The target is bacterial aspartate 1-decarboxylase.

Target sequence: MLRQFLMAKIHGGTVTRCDLNYEGSCGLGEELLQASGIRPLEKVLVLNVSTGNRLETYAIRSATRGEIALNGAAARYASPGDKVIIIAFAILSDSEIATHRARILILNDRNQIKSAKLQRVSAR

Starting antibody Fv, with VH and VL each numbered sequentially: VH: EVQLVESGGGLVQPGGSLRLSCAASGFTYNNNYAHWVRQAPGKGLEWVASINMSKGSTSYADSVKGRFTISADTSKNTAYLQMNSLRAEDTAVYYCAREPETPPPYTPGPPYFPYWGQGTLVTVSS VL: DIQMTQSPSSLSASVGDRVTITCRASQSIVKSLAWYQQKPGKAPKLLIYSASTLQSGVPSRFSGSRSGTDFTLTISSLQPEDFATYYCQQNYTTKYTFGQGTKVEIK

The predicted pose of the binder on its target:
């Protein structure tokens, strides 16, 4: 049986750039990709806390440290300064659940990593 | 030219309190972070606390969390460190440091400290 | 918390020598590392940020490099004014951790 579980959550992010003329994507600075474990081209869910909007897109690498960019059609869902939660999910087999650790990041007001923790799947 | 001047250091008994100030001049936007970094006699540098001067968000080292409070008065371009429940191991020179300013609209960059004050000595002794 | 381990803790060298100081992070910090110089009785001075970018006004004999979690500060030809203690600092998280310092003494 395969089940979806939280893989990574980036909480308290601030949108730094919106560019309608780029390919649809969510640009993340390299430190955010490293800390979250999200890889370029991976599917992400972006929850806009400021507007209540949400969208699915894919991550790309940004050369700008601390960047959270929404590009292309995704740019219609946010403005720079909006607060977002970025979520990625894993598809796990039963044998993978016990060792799975979700990565949970909390960011400060300029997308620096304020805390990072690993969270296990609780029993039951 | 950017200048930082710390003040408020002195001798205090264990369990006492002290408030440090860092007055800054030469900044235009006042949108950068201020930091306190301390150095015990003969020892290395230890980061203590940080504040966003405009937005007020803070972070603290575990060694001081719950005892120290960093704050800012943007009208005076001054950061403060309120130190309560002082211990002997808090004895150090306390430096104020500031990050570079970024003109609006803000673009995040690496948090490095090109601006430093000359420090103020805090001695915690019975 | 991210630990930064510097080595050596001290060294002696002659004017003109190539000096290398290393700093190891306890986890990946990408390029989120700065180097500072501190002379006795003075505040620290920023030399290098983002692992390898030289701060304005810093002599070109200073350079920084990264290999994985190992970071290196190099002084290509030591000068008398380079007698100081050197610190690395991670800025990957908001709990900025310094290395223990490396004291460079002139023989």
């Amino acid at each position: 049986m395969l089940r979806q579980f939280l893989m990574a959550k980036i909480h308290g992010g601030t949108v730094t750039r919106c560019d309608l003329n780029y390919e649809g994507s969510c640009g993340l600075g390299e430190e955010l990709l490293q800390a979250s474990g999200i890889r370029p081209l991976e599917k992400v869910l972006v929850l806009n806390v400021s507007t209540g909007n949400r969208l699915e897109t894919y991550a790309i690498r940004s050369a700008t440290r601390g960047e959270i960019a929404l590009n292309g059609a995704a740019a219609r869902y946010a403005s720079p300064g909006d607060k977002v939660i970025i979520i990625a999910f894993a598809i796990l087999s039963d044998s993978e659940i016990a060792t799975h650790r979700a990565r949970i990041l909390i960011l400060n007001d300029r997308n620096q990593i304020k805390s990072a923790k690993l969270q296990r799947v609780s029993a039951r | 030219e950017v200048q930082l001047v710390e003040s408020g250091g002195g001798l205090v008994q264990p369990g006492g309190s002290l408030r440090l100030s860092c007055a800054a001049s030469g900044f235009t936007y006042n949108n950068n972070y201020a930091h306190w970094v301390r150095q015990a006699p003969g020892k290395g540098l230890e980061w203590v606390a940080s504040i966003n001067m405009s937005k007020g968000s803070t972070s603290y080292a575990d060694s001081v969390k719950g005892r120290f409070t960093i704050s800012a008065d943007t009208s005076k371009n001054t950061a403060y460190l309120q130190m309560n429940s002082l211990r002997a191991e808090d004895t150090a020179v306390y430096y104020c440091a500031r990050e570079p300013e970024t003109p609006p609209p803000y673009t995040p960059g690496p948090p490095y400290f090109p601006y430093w004050g000359q420090g103020t000595l805090v001695t915690v002794s019975s | 918390d991210i630990q930064m381990t510097q080595s050596p803790s001290s060294l002696s060298a002659s004017v003109g020598d190539r000096v290398t100081i290393t700093c190891r992070a306890s986890q990946s910090i990408v390029k989120s590392l700065a180097w500072y110089q501190q002379k006795p009785g003075k505040a620290p001075k920023l030399l290098i940020y983002s692992a390898s970018t030289l701060q304005s006004g810093v002599p070109s004999r200073f350079s920084g490099s990264r290999s994985g979690t190992d970071f290196t500060l190099t002084i290509s030809s030591l000068q008398p004014e380079d007698f100081a203690t050197y610190y690395c600092q991670q800025n990957y998280t908001t709990k900025y951790t310094f290395g223990q310092g490396t004291k460079v003494e002139i023989k």

All structures and binding effects described here are computed, not measured.

## VH Y33→Q

Is predicted binding lower or higher after VH Y33→Q? Much lower. This CDR-H1 tyrosine hydrogen-bonds to target N108 and D109 and rests against R110. Glutamine still touches R110 and bonds to target Q112, but both original hydrogen bonds go, along with some packing elsewhere. The ring probably holds its hydroxyl where glutamine cannot reach.

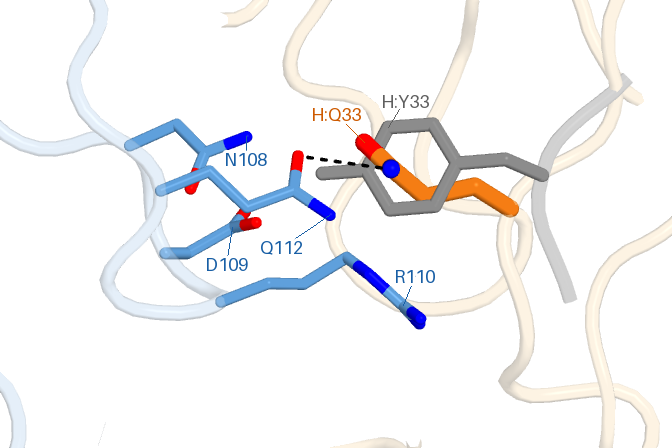
VH Y33→Q beside target N108, D109, R110 and Q112, with the old side chain gray, the new one orange and target residues blue. Each close-up shows one of several predicted models, with close polar atoms joined by dashes; the text follows the consensus of the predictions, so the two can differ.

## VH P111→R

Does the VH P111→R mutant enhance predicted binding? Yes, and it becomes the best design so far. In CDR-H3, arginine preserves proline's packing against target R65 and Q112 and adds a salt bridge to E31. Other binder residues gain backbone hydrogen bonds to target R110 and Q112. These gains apparently outweigh placing a positive charge near target R65 and R110.

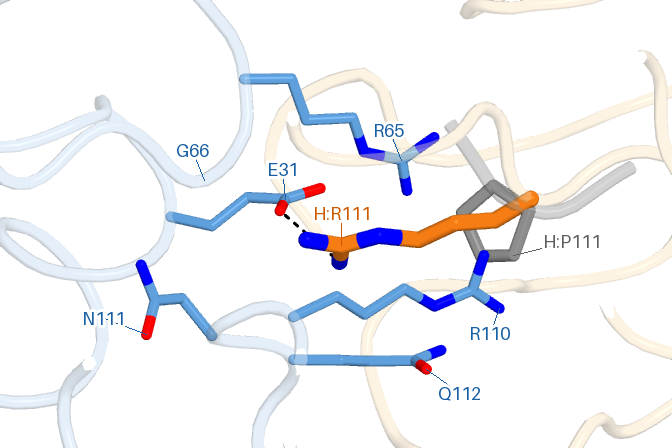
VH P111→R among target E31, R65, R110 and Q112.

## VL T93→V

Is VL T93→V a help, a hindrance or neither for modelled binding? A hindrance, so threonine stays. Valine, which has a methyl in place of the hydroxyl, keeps this CDR-L3 position's backbone hydrogen bond to target Q112 and adds contact with I113. The contacts do not explain the loss.

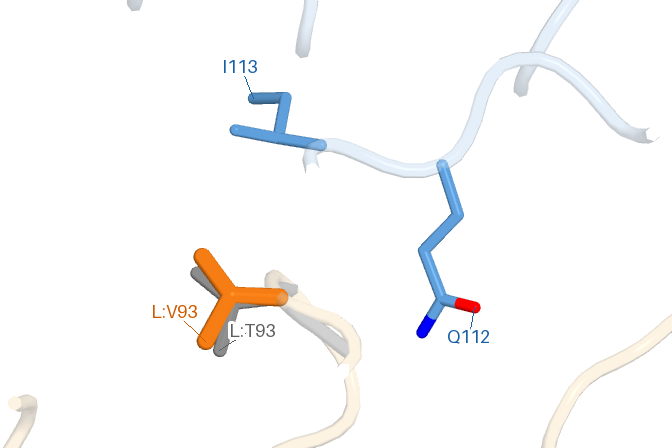
VL T93→V next to target Q112 and I113.

## VL S32→T/Y92→R

Does computed binding rise or fall after VL S32→T/Y92→R? It falls sharply. VL S32, in CDR-L1, hydrogen-bonds to target E31 and R65. VL Y92, in CDR-L3, lies against target E31 and I113 and bonds to the backbone of E31 and A35. The mutant cannot be placed reliably on the target, and either mutation could be responsible.

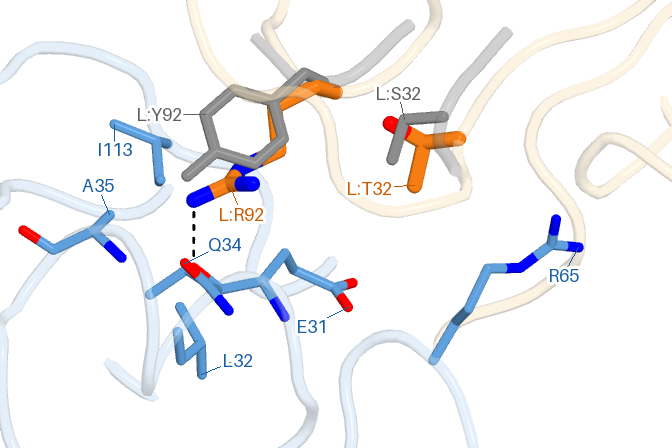
VL S32→T/Y92→R with target E31, A35, R65 and I113.

## VH P110→D

Is VH P110→D expected to improve binding? No, it is predicted to weaken it greatly. The proline's backbone hydrogen-bonds to target R110, whereas the aspartate mutant has no dependable bound arrangement. An acid near arginine sounds attractive, but proline's rigidity may matter more for shaping CDR-H3.

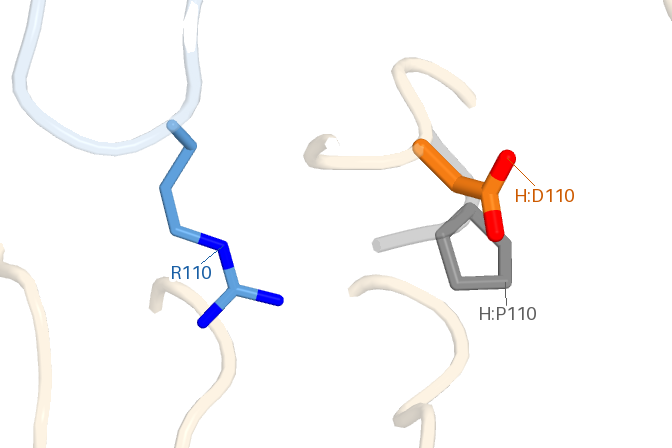
VH P110→D near target R110.

## VH P108→V/VL S28→L

What is the verdict on VH P108→V/VL S28→L: help, hindrance or neither? A major hindrance to predicted binding. The CDR-H3 proline sits against target T16 and G66, and the CDR-L1 serine against target Q34. With both replaced, the binder's placement becomes uncertain. A looser loop or added bulk might be the cause, but the mutations cannot be judged separately.

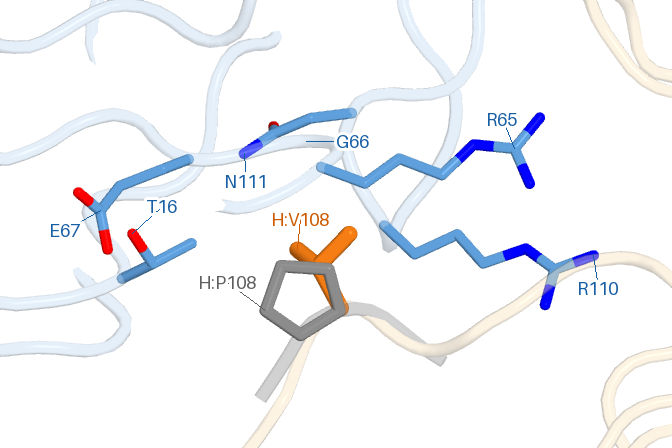
VH P108→V, laid onto the earlier design's pose, near target T16, R65 and G66.

## VL T94→E

Is modelled binding weaker or stronger after VL T94→E? Stronger, and the mutation joins VH R111 in the best design so far. The CDR-L3 threonine touches target N108, Q112 and K114 and pairs backbone to backbone with I113. Glutamate keeps that pairing, forms a salt bridge with K114 and hydrogen-bonds to N108, which loses its bond to VH Y33. A longer, acidic side chain seems to suit this lysine-bearing strand.

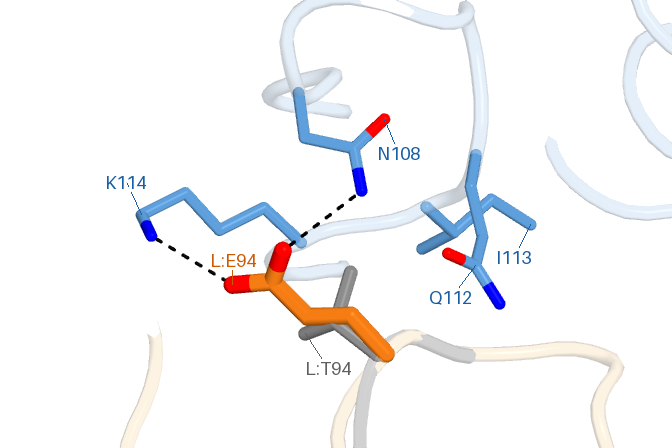
VL T94→E alongside target N108, Q112, I113 and K114.

## VH Y106→R

Does the VH Y106→R mutant enhance computed binding? No, it is essentially unaltered, so tyrosine stays. In the best design so far, this CDR-H3 residue has no persistent contact with the target. Arginine only grazes target R110, so there seems little to gain or lose.

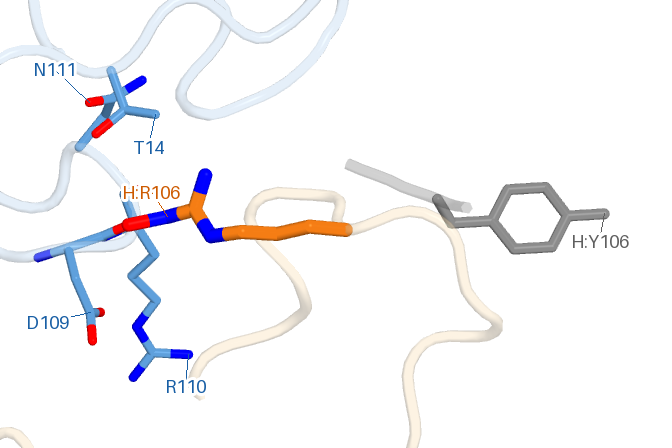
VH Y106→R, with the old binder laid onto the new pose, near target T14, D109, R110 and N111.

## VH P110→T/VL T93→F

Does VH P110→T/VL T93→F help predicted binding, hinder it or do neither? It hinders it severely. VH P110 and VL T93 make backbone hydrogen bonds to target R110 and Q112 respectively, and the threonine now also touches target I113. No trustworthy complex emerges for the mutant. Both positions have already fared poorly when mutated alone, so either could contribute.

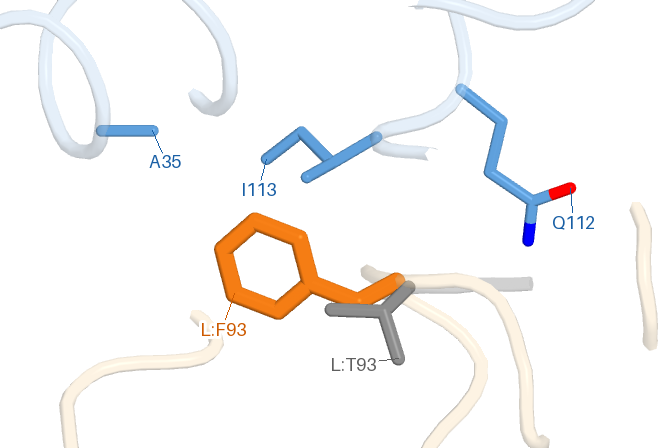
VL T93→F, laid onto the earlier design's pose, beside target A35, Q112 and I113.

## VH Y33→E/S57→G

Is expected binding lower or higher after VH Y33→E/S57→G? Far lower. Both original residues hydrogen-bond to target D109. Glutamate trades that bond for a salt bridge to target R110, while glycine, in CDR-H2, scarcely reaches D109. CDR-H3 gains contacts, but CDR-L3 loses its backbone bonds to target Q112 and its salt bridge to K114. A weakened hold on D109 is a plausible cause, though neither mutation is tested alone.

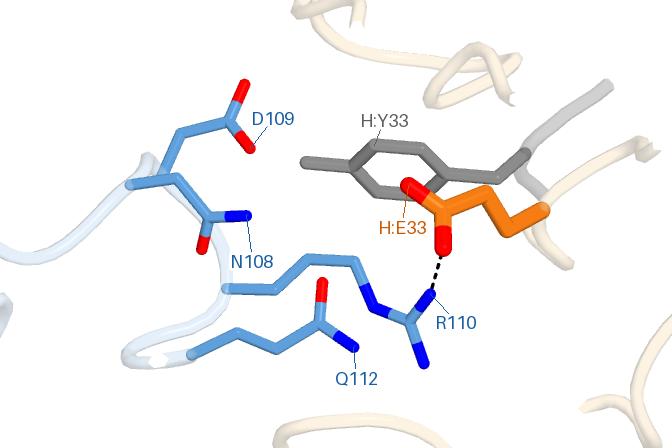
VH Y33→E with target N108, D109, R110 and Q112.

## VL Y92→F

Does VL Y92→F strengthen modelled binding? No, it stays about the same, and the best design so far is unchanged. Removing the hydroxyl costs a hydrogen bond to the backbone of target A35, but the ring still meets E31 and I113 and now leans on A35. The ring appears to do most of the work.

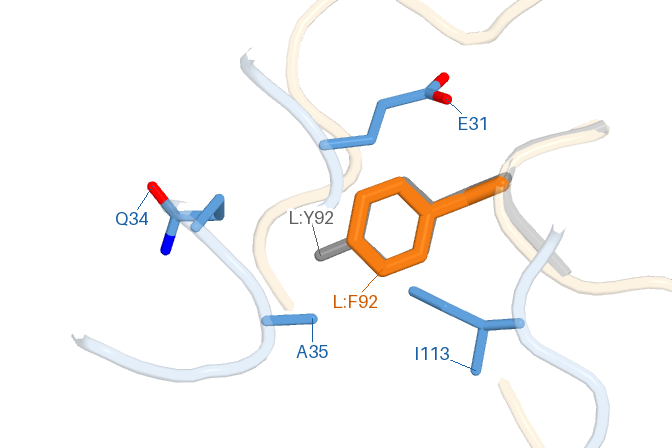
VL Y92→F beside target E31, Q34, A35 and I113.

## VL Y96→E

Would VL Y96→E be a help, a hindrance or neither? A hindrance to predicted binding. This CDR-L3 tyrosine hydrogen-bonds to target R110 and Q112. Glutamate keeps the bond to Q112 and forms a salt bridge with R110. The contacts alone do not account for the decline, but the ion pair may not repay the cost of stripping water from a carboxylate.

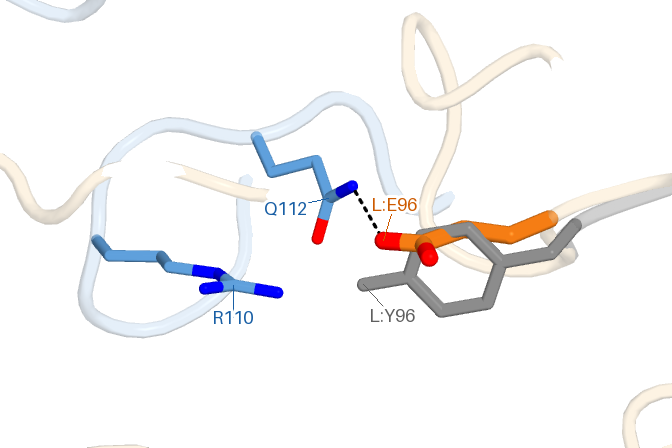
VL Y96→E next to target R110 and Q112.

## VH T107→V

Is computed binding lower or higher after VH T107→V? Neither, and threonine is kept. The two side chains are similar in shape, and neither makes lasting contact with the target from this CDR-H3 position, which probably explains the indifference.

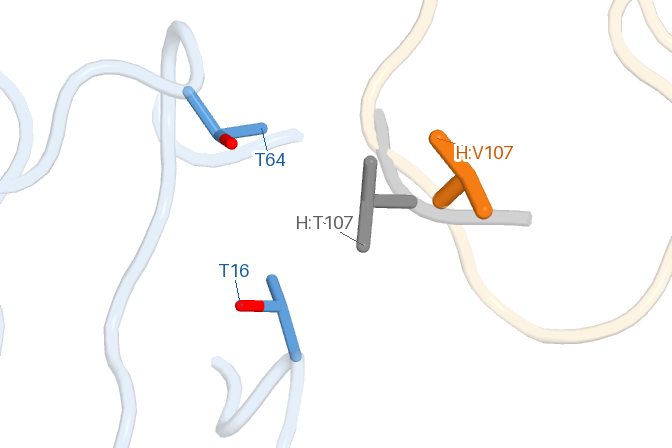
VH T107→V near target T16 and T64.

## VH R111→Y/VL Y92→F

Does the VH R111→Y/VL Y92→F mutant enhance predicted binding? Yes, and both mutations are kept. VH Y111 gives up the salt bridge to target E31, retains packing against target R65, R110 and Q112, and hydrogen-bonds to the backbone of R110. VH P110 loses its own bond to that residue. VL F92 again swaps its hydrogen bond to target A35 for packing.

Since VL Y92→F alone makes little difference, the gain probably comes from VH Y111. Like arginine, tyrosine reaches farther than proline, but it brings no positive charge close to the target's arginines.

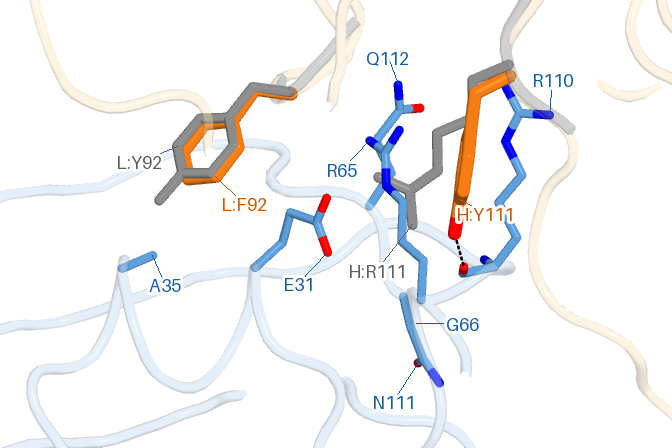
VH R111→Y/VL Y92→F among target E31, A35, R65, R110 and Q112.

## What this target wants

The overall best design carries VH P111→Y and VL Y92→F/T94→E. It is predicted to bind far better than the starting design, with a confidently modelled interface.

Final sequence: VH: EVQLVESGGGLVQPGGSLRLSCAASGFTYNNNYAHWVRQAPGKGLEWVASINMSKGSTSYADSVKGRFTISADTSKNTAYLQMNSLRAEDTAVYYCAREPETPPPYTPGPYYFPYWGQGTLVTVSS VL: DIQMTQSPSSLSASVGDRVTITCRASQSIVKSLAWYQQKPGKAPKLLIYSASTLQSGVPSRFSGSRSGTDFTLTISSLQPEDFATYYCQQNFTEKYTFGQGTKVEIK

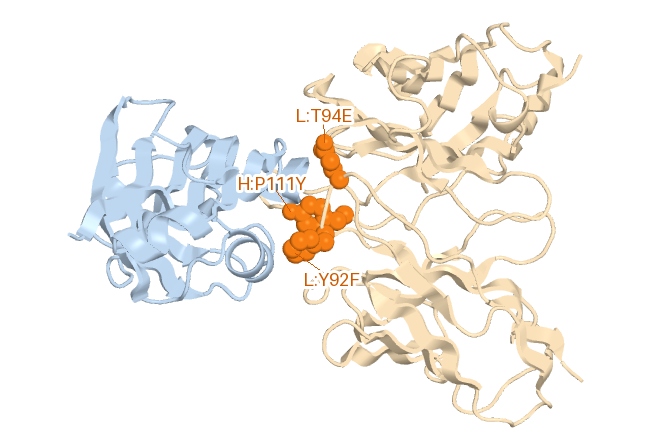
The whole final complex, with the target pale blue, the binder pale orange and side chains that differ from the start as orange spheres.

The predictions favor a binder that grips the target from N108 to K114. Around target D109, that means hydrogen bonds from VH Y33, N52 and S57. Target R110 takes a salt bridge from VH E99, but prefers tyrosine over glutamate at VL 96. Along the adjoining strand, the models favor threonine at VL 93 and glutamate at VL 94, facing target K114.

At VH 111, a large, uncharged aromatic appears best suited to the space by target R65 and R110. VL 92 does well with a ring against target E31 and I113, with or without a hydroxyl, while VL S32 and N91 supply hydrogen bonds to target R65.

The predictions argue against replacing VH Y33 or P110, and against assuming that every new salt bridge helps. VH S57 and P108 and VL S28 and S32 are safest left alone, although that evidence comes only from paired mutations. The changes tried at VH 106 and 107, which hardly engage the target, offer no predicted benefit.